Designing a minibinder for bacteriohemerythrin

The target is bacteriohemerythrin from Eubacteriales.

Target sequence: MLWDKTLETGIESIDAQHKELFRRIDLLTDQKNEKRTYEMLEFLEEYVRIHFNDEQALHQKSKYPKAAAHKSYHDAYVDIIKKLKERLKSDGDTLLVKMEVNKTVFGWLKDHILVHDKEFSRYYRSQK

Starting binder sequence: SSVIQRIYDKFSPAGKKEYDRLMAVKEREYQAVKRKQRENPGKDYSAEERRLLLQGFRILAMFQ

Predicted complex (target, then binder):
């Protein structure tokens, strides 16, 4: 549910933050009260903003040509989290909402890492 | 649109109908678990929730 080795970018600070993000998400999804999903989404939104700011600082420091495009993907993910919070309030804790949260929280994040974070890692490693 | 909605939109018309039928059954089962949780706050129903979530994703995958 879960971080795995195929998600490694090769940049230690980024990989450590990704592992911690997946660990926190897994812990939060095991909470038993009905407010846990909303509280998880609030925590996730806060944590990913910090994580994305750290990644974007590294993009800027290394003069990554696609930094602006990468930031737009980050902004889109934050917007998706906000929309899930709104949907949870309007529709309640339904199976479909729970599936959307799970797919967004893990599926989008995995795809982002595999495509966009690894692209940055290839650029970063090509720097001397 | 949501991630699941985009997947659903690609289903055939017959796939959408059967997906909707199967998911309606699972939603009713999920709501029954949530009711048990409210009525028995000291009991742990997380395994039942996880099972239903996995079944929902299996149904989603059946029509892709």
């Amino acid at each position: 549910m879960l971080w795995d080795k195929t998600l490694e970018t090769g940049i230690e600070s980024i990989d450590a933050q990704h592992k911690e993000l997946f660990r926190r998400i897994d812990l939060l999804t095991d909470q038993k009260n009905e407010k846990r999903t909303y509280e998880m989404l609030e925590f996730l939104e806060e944590y990913v903003r910090i994580h994305f700011n750290d990644e974007q600082a590294l993009h800027q420091k290394s003069k990554y040509p696609k930094a602006a495009a990468h930031k737009s993907y980050h902004d889109a993910y934050v917007d998706i989290i906000k929309k899930l919070k709104e949907r949870l309030k309007s529709d309640g804790d339904t199976l479909l909402v729970k599936m959307e949260v799970n797919k967004t929280v893990f599926g989008w994040l995995k795809d982002h890492i595999l495509v966009h974070d690894k692209e940055f890692s290839r650029y970063y490693r090509s720097q001397k | 649109s949501s991630v699941i909605q985009r997947i659903y939109d690609k289903f055939s018309p017959a796939g959408k109908k059967e997906y909707d039928r199967l998911m309606a059954v699972k939603e009713r089962e999920y709501q029954a678990v949530k009711r048990k949780q409210r009525e028995n706050p000291g009991k742990d129903y997380s395994a039942e929730e996880r099972r239903l979530l996995l079944q929902g994703f299996r149904i989603l995958a059946m029509f892709q």

All structures and changes in binding described here are computed predictions, not measurements.

Problem: The starting binder is the template, the design against which mutations are compared. The first step puts valine in place of its Ile4 and proline in place of its Phe57. Ile4 touches the target's Leu96, Met99 and Glu100, and Phe57 its Met99, Asn102 and Lys103. Does predicted binding drop?

Solution: Yes, it drops sharply, and no reliable pose emerges. Proline probably disrupts the binder's third helix, though the smaller valine may contribute.

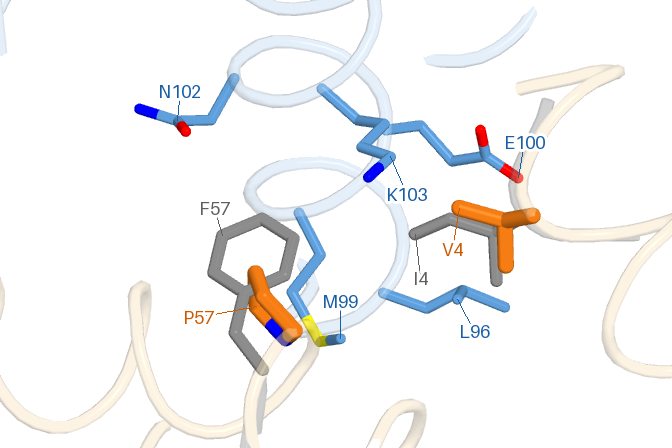
Pro57 and Val4 on the template's pose near the target's Met99 and Glu100, with old side chains gray, new ones orange and target residues blue. Only one of the repeated predictions is pictured each time, with dashes for its possible hydrogen bonds; the text counts only contacts that most of the models share.

Problem: The binder receives glycine in place of Ser2, which hydrogen-bonds to the target's Glu100, and histidine in place of Lys34, which forms a salt bridge with its Asp93. Might this variant be expected to bind more poorly?

Solution: No; predicted binding is similar, and the template stays. His34 rests against Asp93, while the backbone of the binder's Val3 and Gln5 bonds to Glu100, perhaps compensating for the serine.

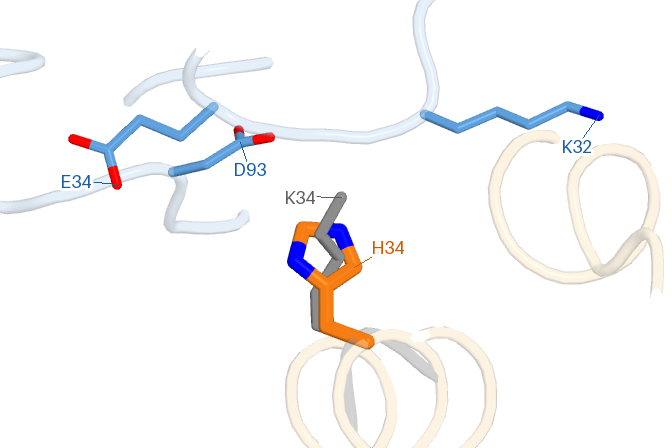
His34 near the target's Lys32, Glu34 and Asp93.

Problem: In the binder's second helix, Glu27 hydrogen-bonds to the backbone of the target's Leu95 and Leu96, and Tyr30 bonds to its Asp93 while lying against Thr94 and Leu95. Is glutamine in place of Glu27, with histidine in place of Tyr30, expected to increase affinity?

Solution: No; a large decrease is expected, with no dependable pose. Glutamine lacks a charge that suits backbone NH groups, and histidine has a shorter reach than tyrosine, so either could be responsible.

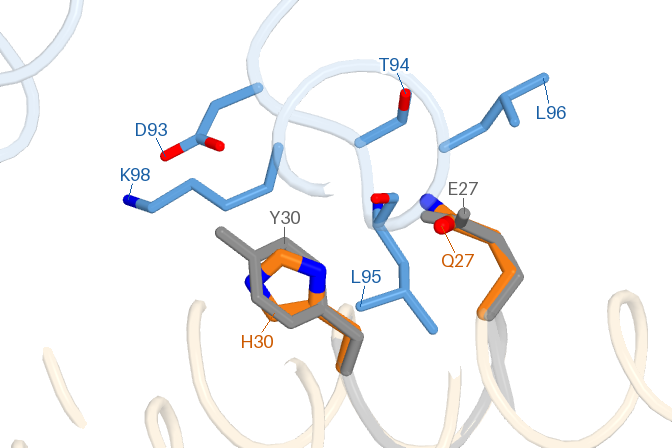
His30 and Gln27, laid onto the template's pose, near the target's Asp93 to Leu96.

Problem: This step tries arginine in place of the binder's Ile4, which sits against the target's Leu96, Met99 and Glu100, and valine in place of its Gln31, which bonds to the target's Asp93 backbone. What outcome is expected?

Solution: Binding is predicted to be impaired relative to the template. Arg4 gains a salt bridge with Glu100 but leaves Met99, and Val31 makes no lasting contact. The new charge pair apparently cannot offset what is lost.

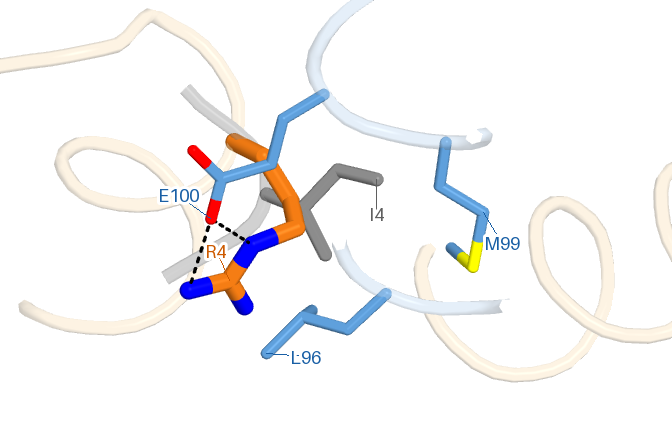
Arg4 near the target's Leu96, Met99 and Glu100.

Problem: The binder's Tyr19 grazes the target's Leu96 and Met99, and its Phe57 lies against Met99, Asn102 and Lys103. With phenylalanine in place of Tyr19 and isoleucine in place of Phe57, is it predicted to bind more tightly, and so worth synthesizing?

Solution: Probably not; predicted binding looks unchanged. Phe19 has no steady contact and Ile57 keeps only Asn102, suggesting that position 57 can do without an aromatic ring.

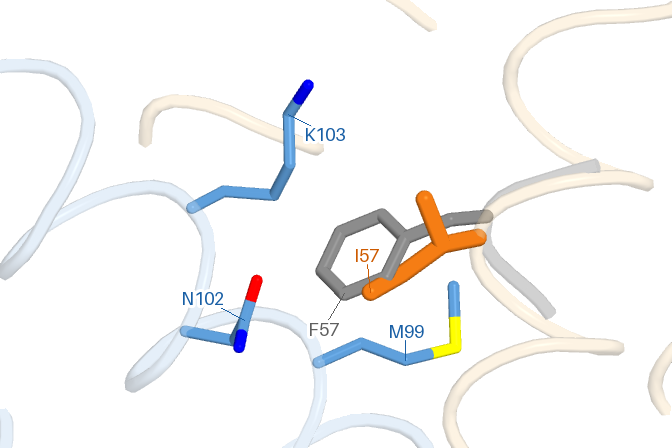
Ile57 near the target's Met99, Asn102 and Lys103.

Problem: If we introduce tyrosine in place of the binder's Glu27, which bonds to the target's Leu95 and Leu96 backbone, and valine in place of its Leu60, which brushes the target's Met99, should we expect improvement?

Solution: No, expect a steep decline and no trustworthy pose. A bulky ring probably cannot reproduce glutamate's hydrogen bonds, and valine is also a poorer helix former than leucine.

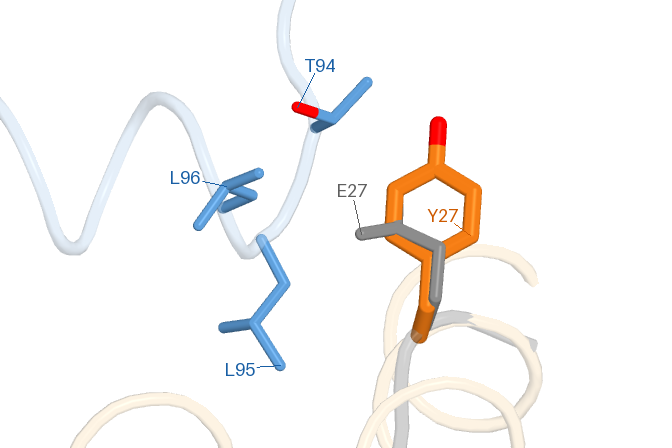
Tyr27, laid onto the template's pose, near the target's Thr94, Leu95 and Leu96.

Problem: Judge the binder with glycine in place of Ser2, the partner of the target's Glu100, and phenylalanine in place of Glu49, which only skims the target's Lys98. Does predicted binding drop?

Solution: No, it climbs, and this variant becomes the template. Phe49 lies against the target's Lys32, and the backbone of the binder's Val3 and Gln5 again bonds to Glu100. A ring against lysine's hydrocarbon stem plausibly helps, although neither mutation is tested alone.

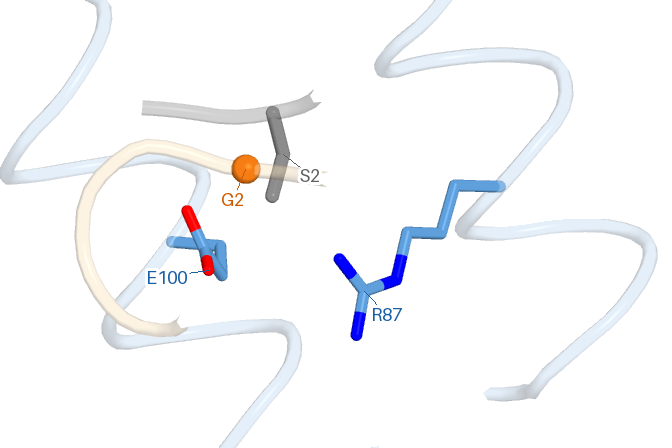
Gly2 near the target's Arg87 and Glu100.

Problem: The next step puts methionine in place of the binder's Glu27, bonded to the target's Leu95 backbone, and threonine in place of its Leu53, nestled against the target's Lys98, Met99 and Asn102. Might predicted binding be poorer?

Solution: Yes, much poorer binding is expected, and the pose is uncertain. Methionine is a weak hydrogen-bond partner, and threonine likely leaves a gap where leucine fits.

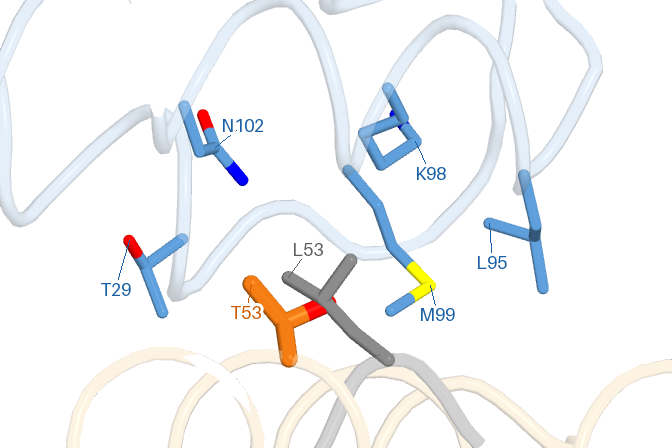
Thr53 near the target's Lys98, Met99 and Asn102.

Problem: The binder's Glu27 touches the target's Thr94 and bonds to Leu95, while its Gln37 leans on the target's Lys32. Is histidine in place of Glu27, with leucine in place of Gln37, expected to increase affinity?

Solution: No; a decrease is expected. His27 touches Leu95 and Leu96 without hydrogen-bonding, and Leu37 loses steady contact. Packing alone may be a poor substitute for glutamate's bond.

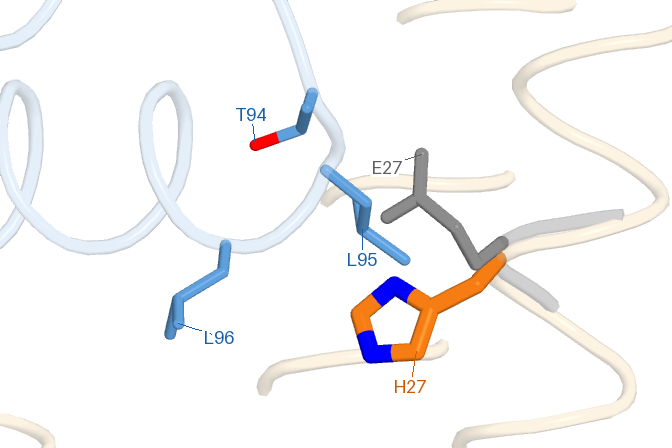
His27 near the target's Thr94, Leu95 and Leu96.

Problem: The binder's Lys34 and Arg50 form salt bridges with the target's Asp93 and Asp30, respectively. Report the expected outcome of arginine in place of Lys34 and valine in place of Arg50.

Solution: Predicted binding is weaker than the template's. Arg34 keeps the bridge and adds bonds to the target's Gln31, but approaches its positive Lys98, while Val50 makes no stable contact. Repulsion and the lost Asp30 bridge may outweigh the gains.

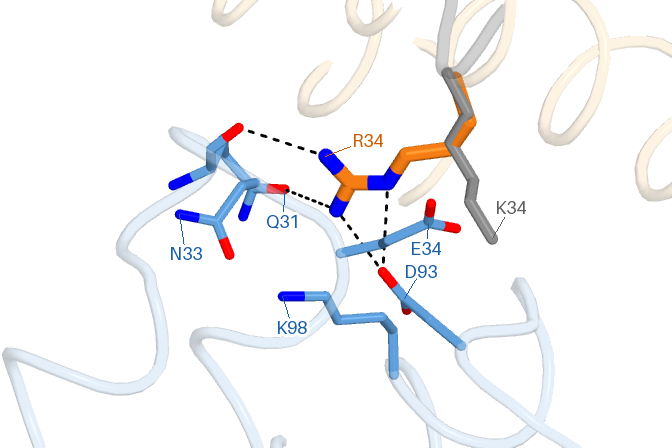
Arg34 near the target's Gln31, Glu34, Asp93 and Lys98.

Problem: Consider proline in place of the binder's Glu27, bonded to the target's Leu95, and glutamate in place of its Leu53, set against the target's Lys98, Met99 and Asn102. Is this worth making if the goal is a gain in predicted affinity?

Solution: No, it is predicted to bind far worse, and no convincing pose appears. Proline likely distorts the second helix, and glutamate would bury a charge beside Met99.

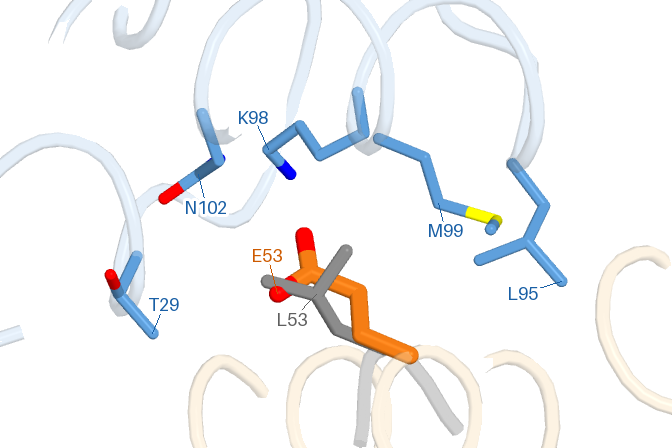
Glu53, laid onto the template's pose, near the target's Lys98, Met99 and Asn102.

Problem: The binder's Lys26 grazes the target's Leu95, and its Gln31 bonds to the target's Asp93 backbone. With arginine in place of Lys26 and phenylalanine in place of Gln31, should we expect improvement?

Solution: No, expect a large decline, with the pose unresolved. Phenylalanine may crowd the target's loop, though a cost from arginine cannot be excluded.

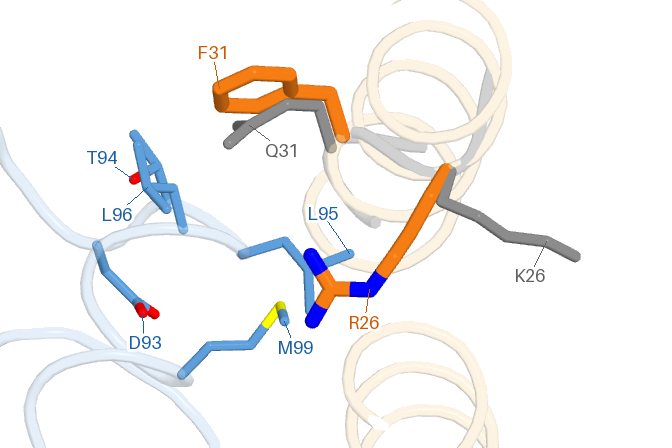
Phe31 and Arg26, laid onto the template's pose, near the target's Asp93 to Leu96.

Problem: Judge aspartate in place of the binder's Glu27 and lysine in place of its Gln31. The old residues bond to the target's backbone at Leu95 and Asp93, respectively. Does predicted binding drop?

Solution: Yes, it drops heavily, leaving no credible pose. Aspartate keeps the charge but may be too short to reach, and the longer lysine may also fit poorly.

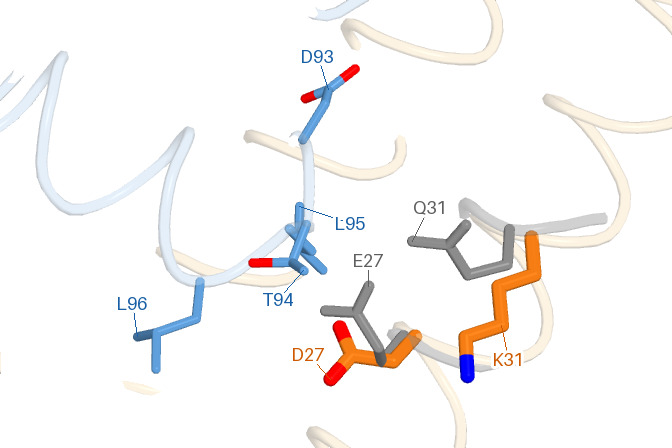
Asp27 and Lys31, laid onto the template's pose, near the target's Asp93 to Leu96.

Problem: This step uses aspartate in place of the binder's Ser46, which skims the target's Asp30 and Lys32, and isoleucine in place of its Leu60, just within reach of the target's Met99. Might this variant be expected to bind more poorly?

Solution: Yes, poorer binding is expected. Asp46 forms a salt bridge with Lys32 and Ile60 settles against Met99, but the binder's Arg50 loses its bridge to Asp30. An added acid near Asp30 may disturb that pairing.

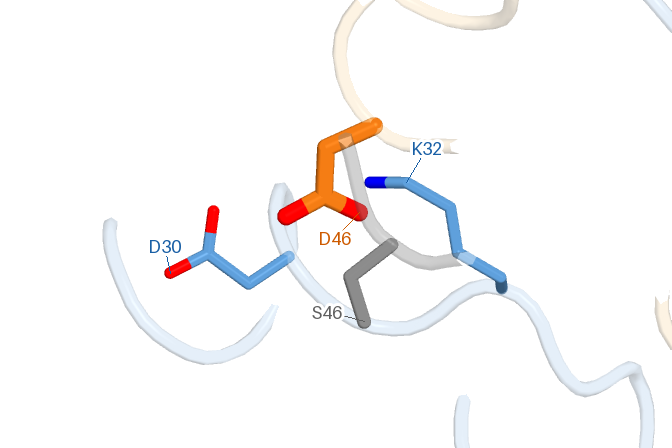
Asp46 near the target's Asp30 and Lys32.

Problem: The binder's Ile4 and Leu53 both touch the target's Met99, with Ile4 also meeting Leu96 and Glu100. Is tyrosine in place of Ile4, with threonine in place of Leu53, expected to increase affinity?

Solution: No; a large decrease is expected, without a reliable pose. Tyrosine may be too bulky and threonine too small for this hydrophobic patch.

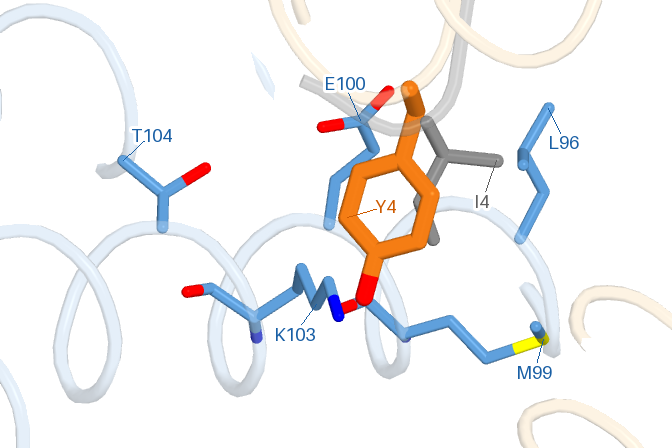
Tyr4, laid onto the template's pose, near the target's Leu96, Met99 and Glu100.

Problem: The binder's Gln31 bonds to the target's Asp93 backbone, and its Gln37 leans on the target's Lys32. What is expected from asparagine in place of Gln31 and arginine in place of Gln37?

Solution: Binding is predicted to improve, and this variant becomes the template. Asn31 has no steady contact, but Arg37 bonds to the backbone of the target's Gln31 and Asn33 and touches its Glu34. The binder's Tyr30 and Ser46 also gain bonds to the target's Gln31, while the salt bridges to Asp93 and Asp30 disappear. Arginine's reach and hydrogen-bond donors may suit this loop, though the two mutations are not separated.

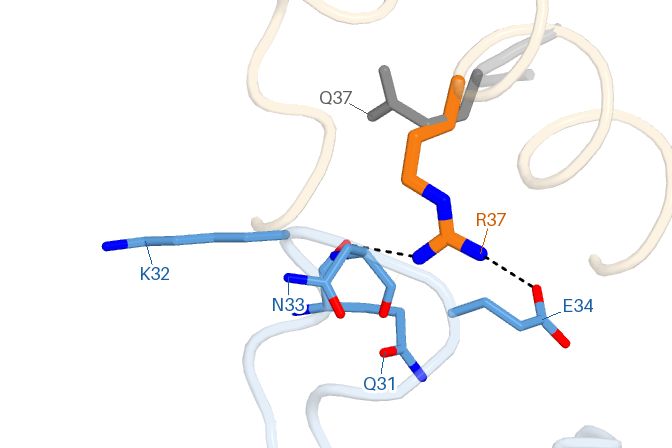
Arg37 near the target's Gln31, Lys32, Asn33 and Glu34.

Problem: The binder's Gly56 and Leu60 both lightly touch the target's Met99. Is a variant with histidine in place of Gly56 and proline in place of Leu60 worth synthesizing, judging by its predicted affinity?

Solution: No, it is expected to bind much worse, and no firm pose is found. Histidine may not fit in glycine's space, and proline likely breaks the third helix.

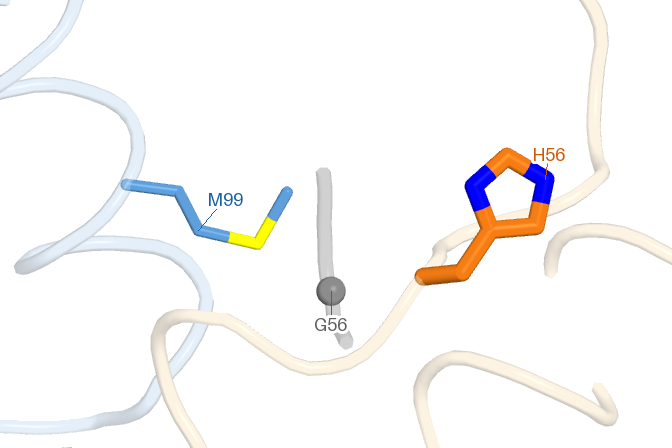
His56, laid onto the template's pose, near the target's Met99.

Problem: If we introduce glutamine in place of the binder's Ile7, which rests on the target's Lys103, and histidine in place of its Lys34, which bonds to the target's Asp93 backbone, should we expect improvement?

Solution: No, expect a large decline. Both new residues only graze those partners, and the binder's Tyr30 and Arg37 lose their bonds to the target's Gln31. His34 is tolerated in the second step, which casts suspicion on the polar Gln7, although the template has since changed.

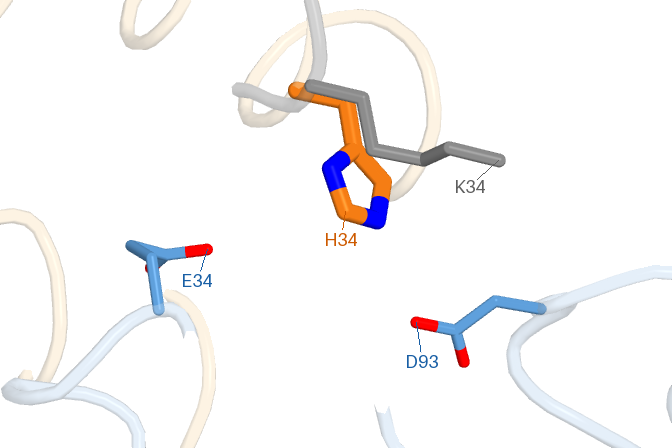
His34 near the target's Glu34 and Asp93.

The best design carries Gly2, Asn31, Arg37 and Phe49. It is predicted to bind far better than the starting binder, with a confidently modelled interface.

Final sequence: SGVIQRIYDKFSPAGKKEYDRLMAVKEREYNAVKRKRRENPGKDYSAEFRRLLLQGFRILAMFQ

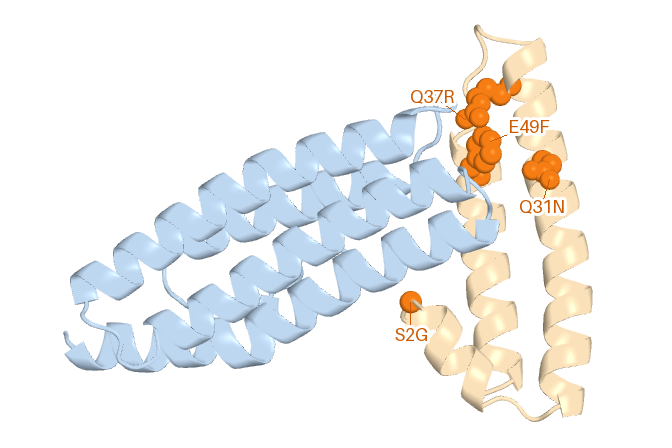
The final complex, with the target pale blue, the binder pale orange and side chains that differ from the start as orange spheres.

The predictions favor hydrophobic cover for the target's Leu95, Met99 and the stem of Lys103, supplied by the binder's Ile4, Ile7, Met23, Leu53 and Phe57, with isoleucine apparently tolerated at 57. They favor keeping the binder's Glu27 against the backbone of the target's Leu95 and Leu96, and its Tyr30 against Asp93. Every variant replacing Glu27 is predicted to bind worse, although each carries a second mutation.

For the target's Gln31 to Glu34 loop, the predictions favor a long hydrogen-bond donor at binder position 37, paired with asparagine at 31, and an aromatic ring at 49. They also favor keeping the binder's Arg50, which finally pairs with the target's Asp26. They disfavor proline within helices, bulk at binder positions 31 and 56, polar replacements in the hydrophobic patch, and new salt bridges gained at the expense of existing contacts.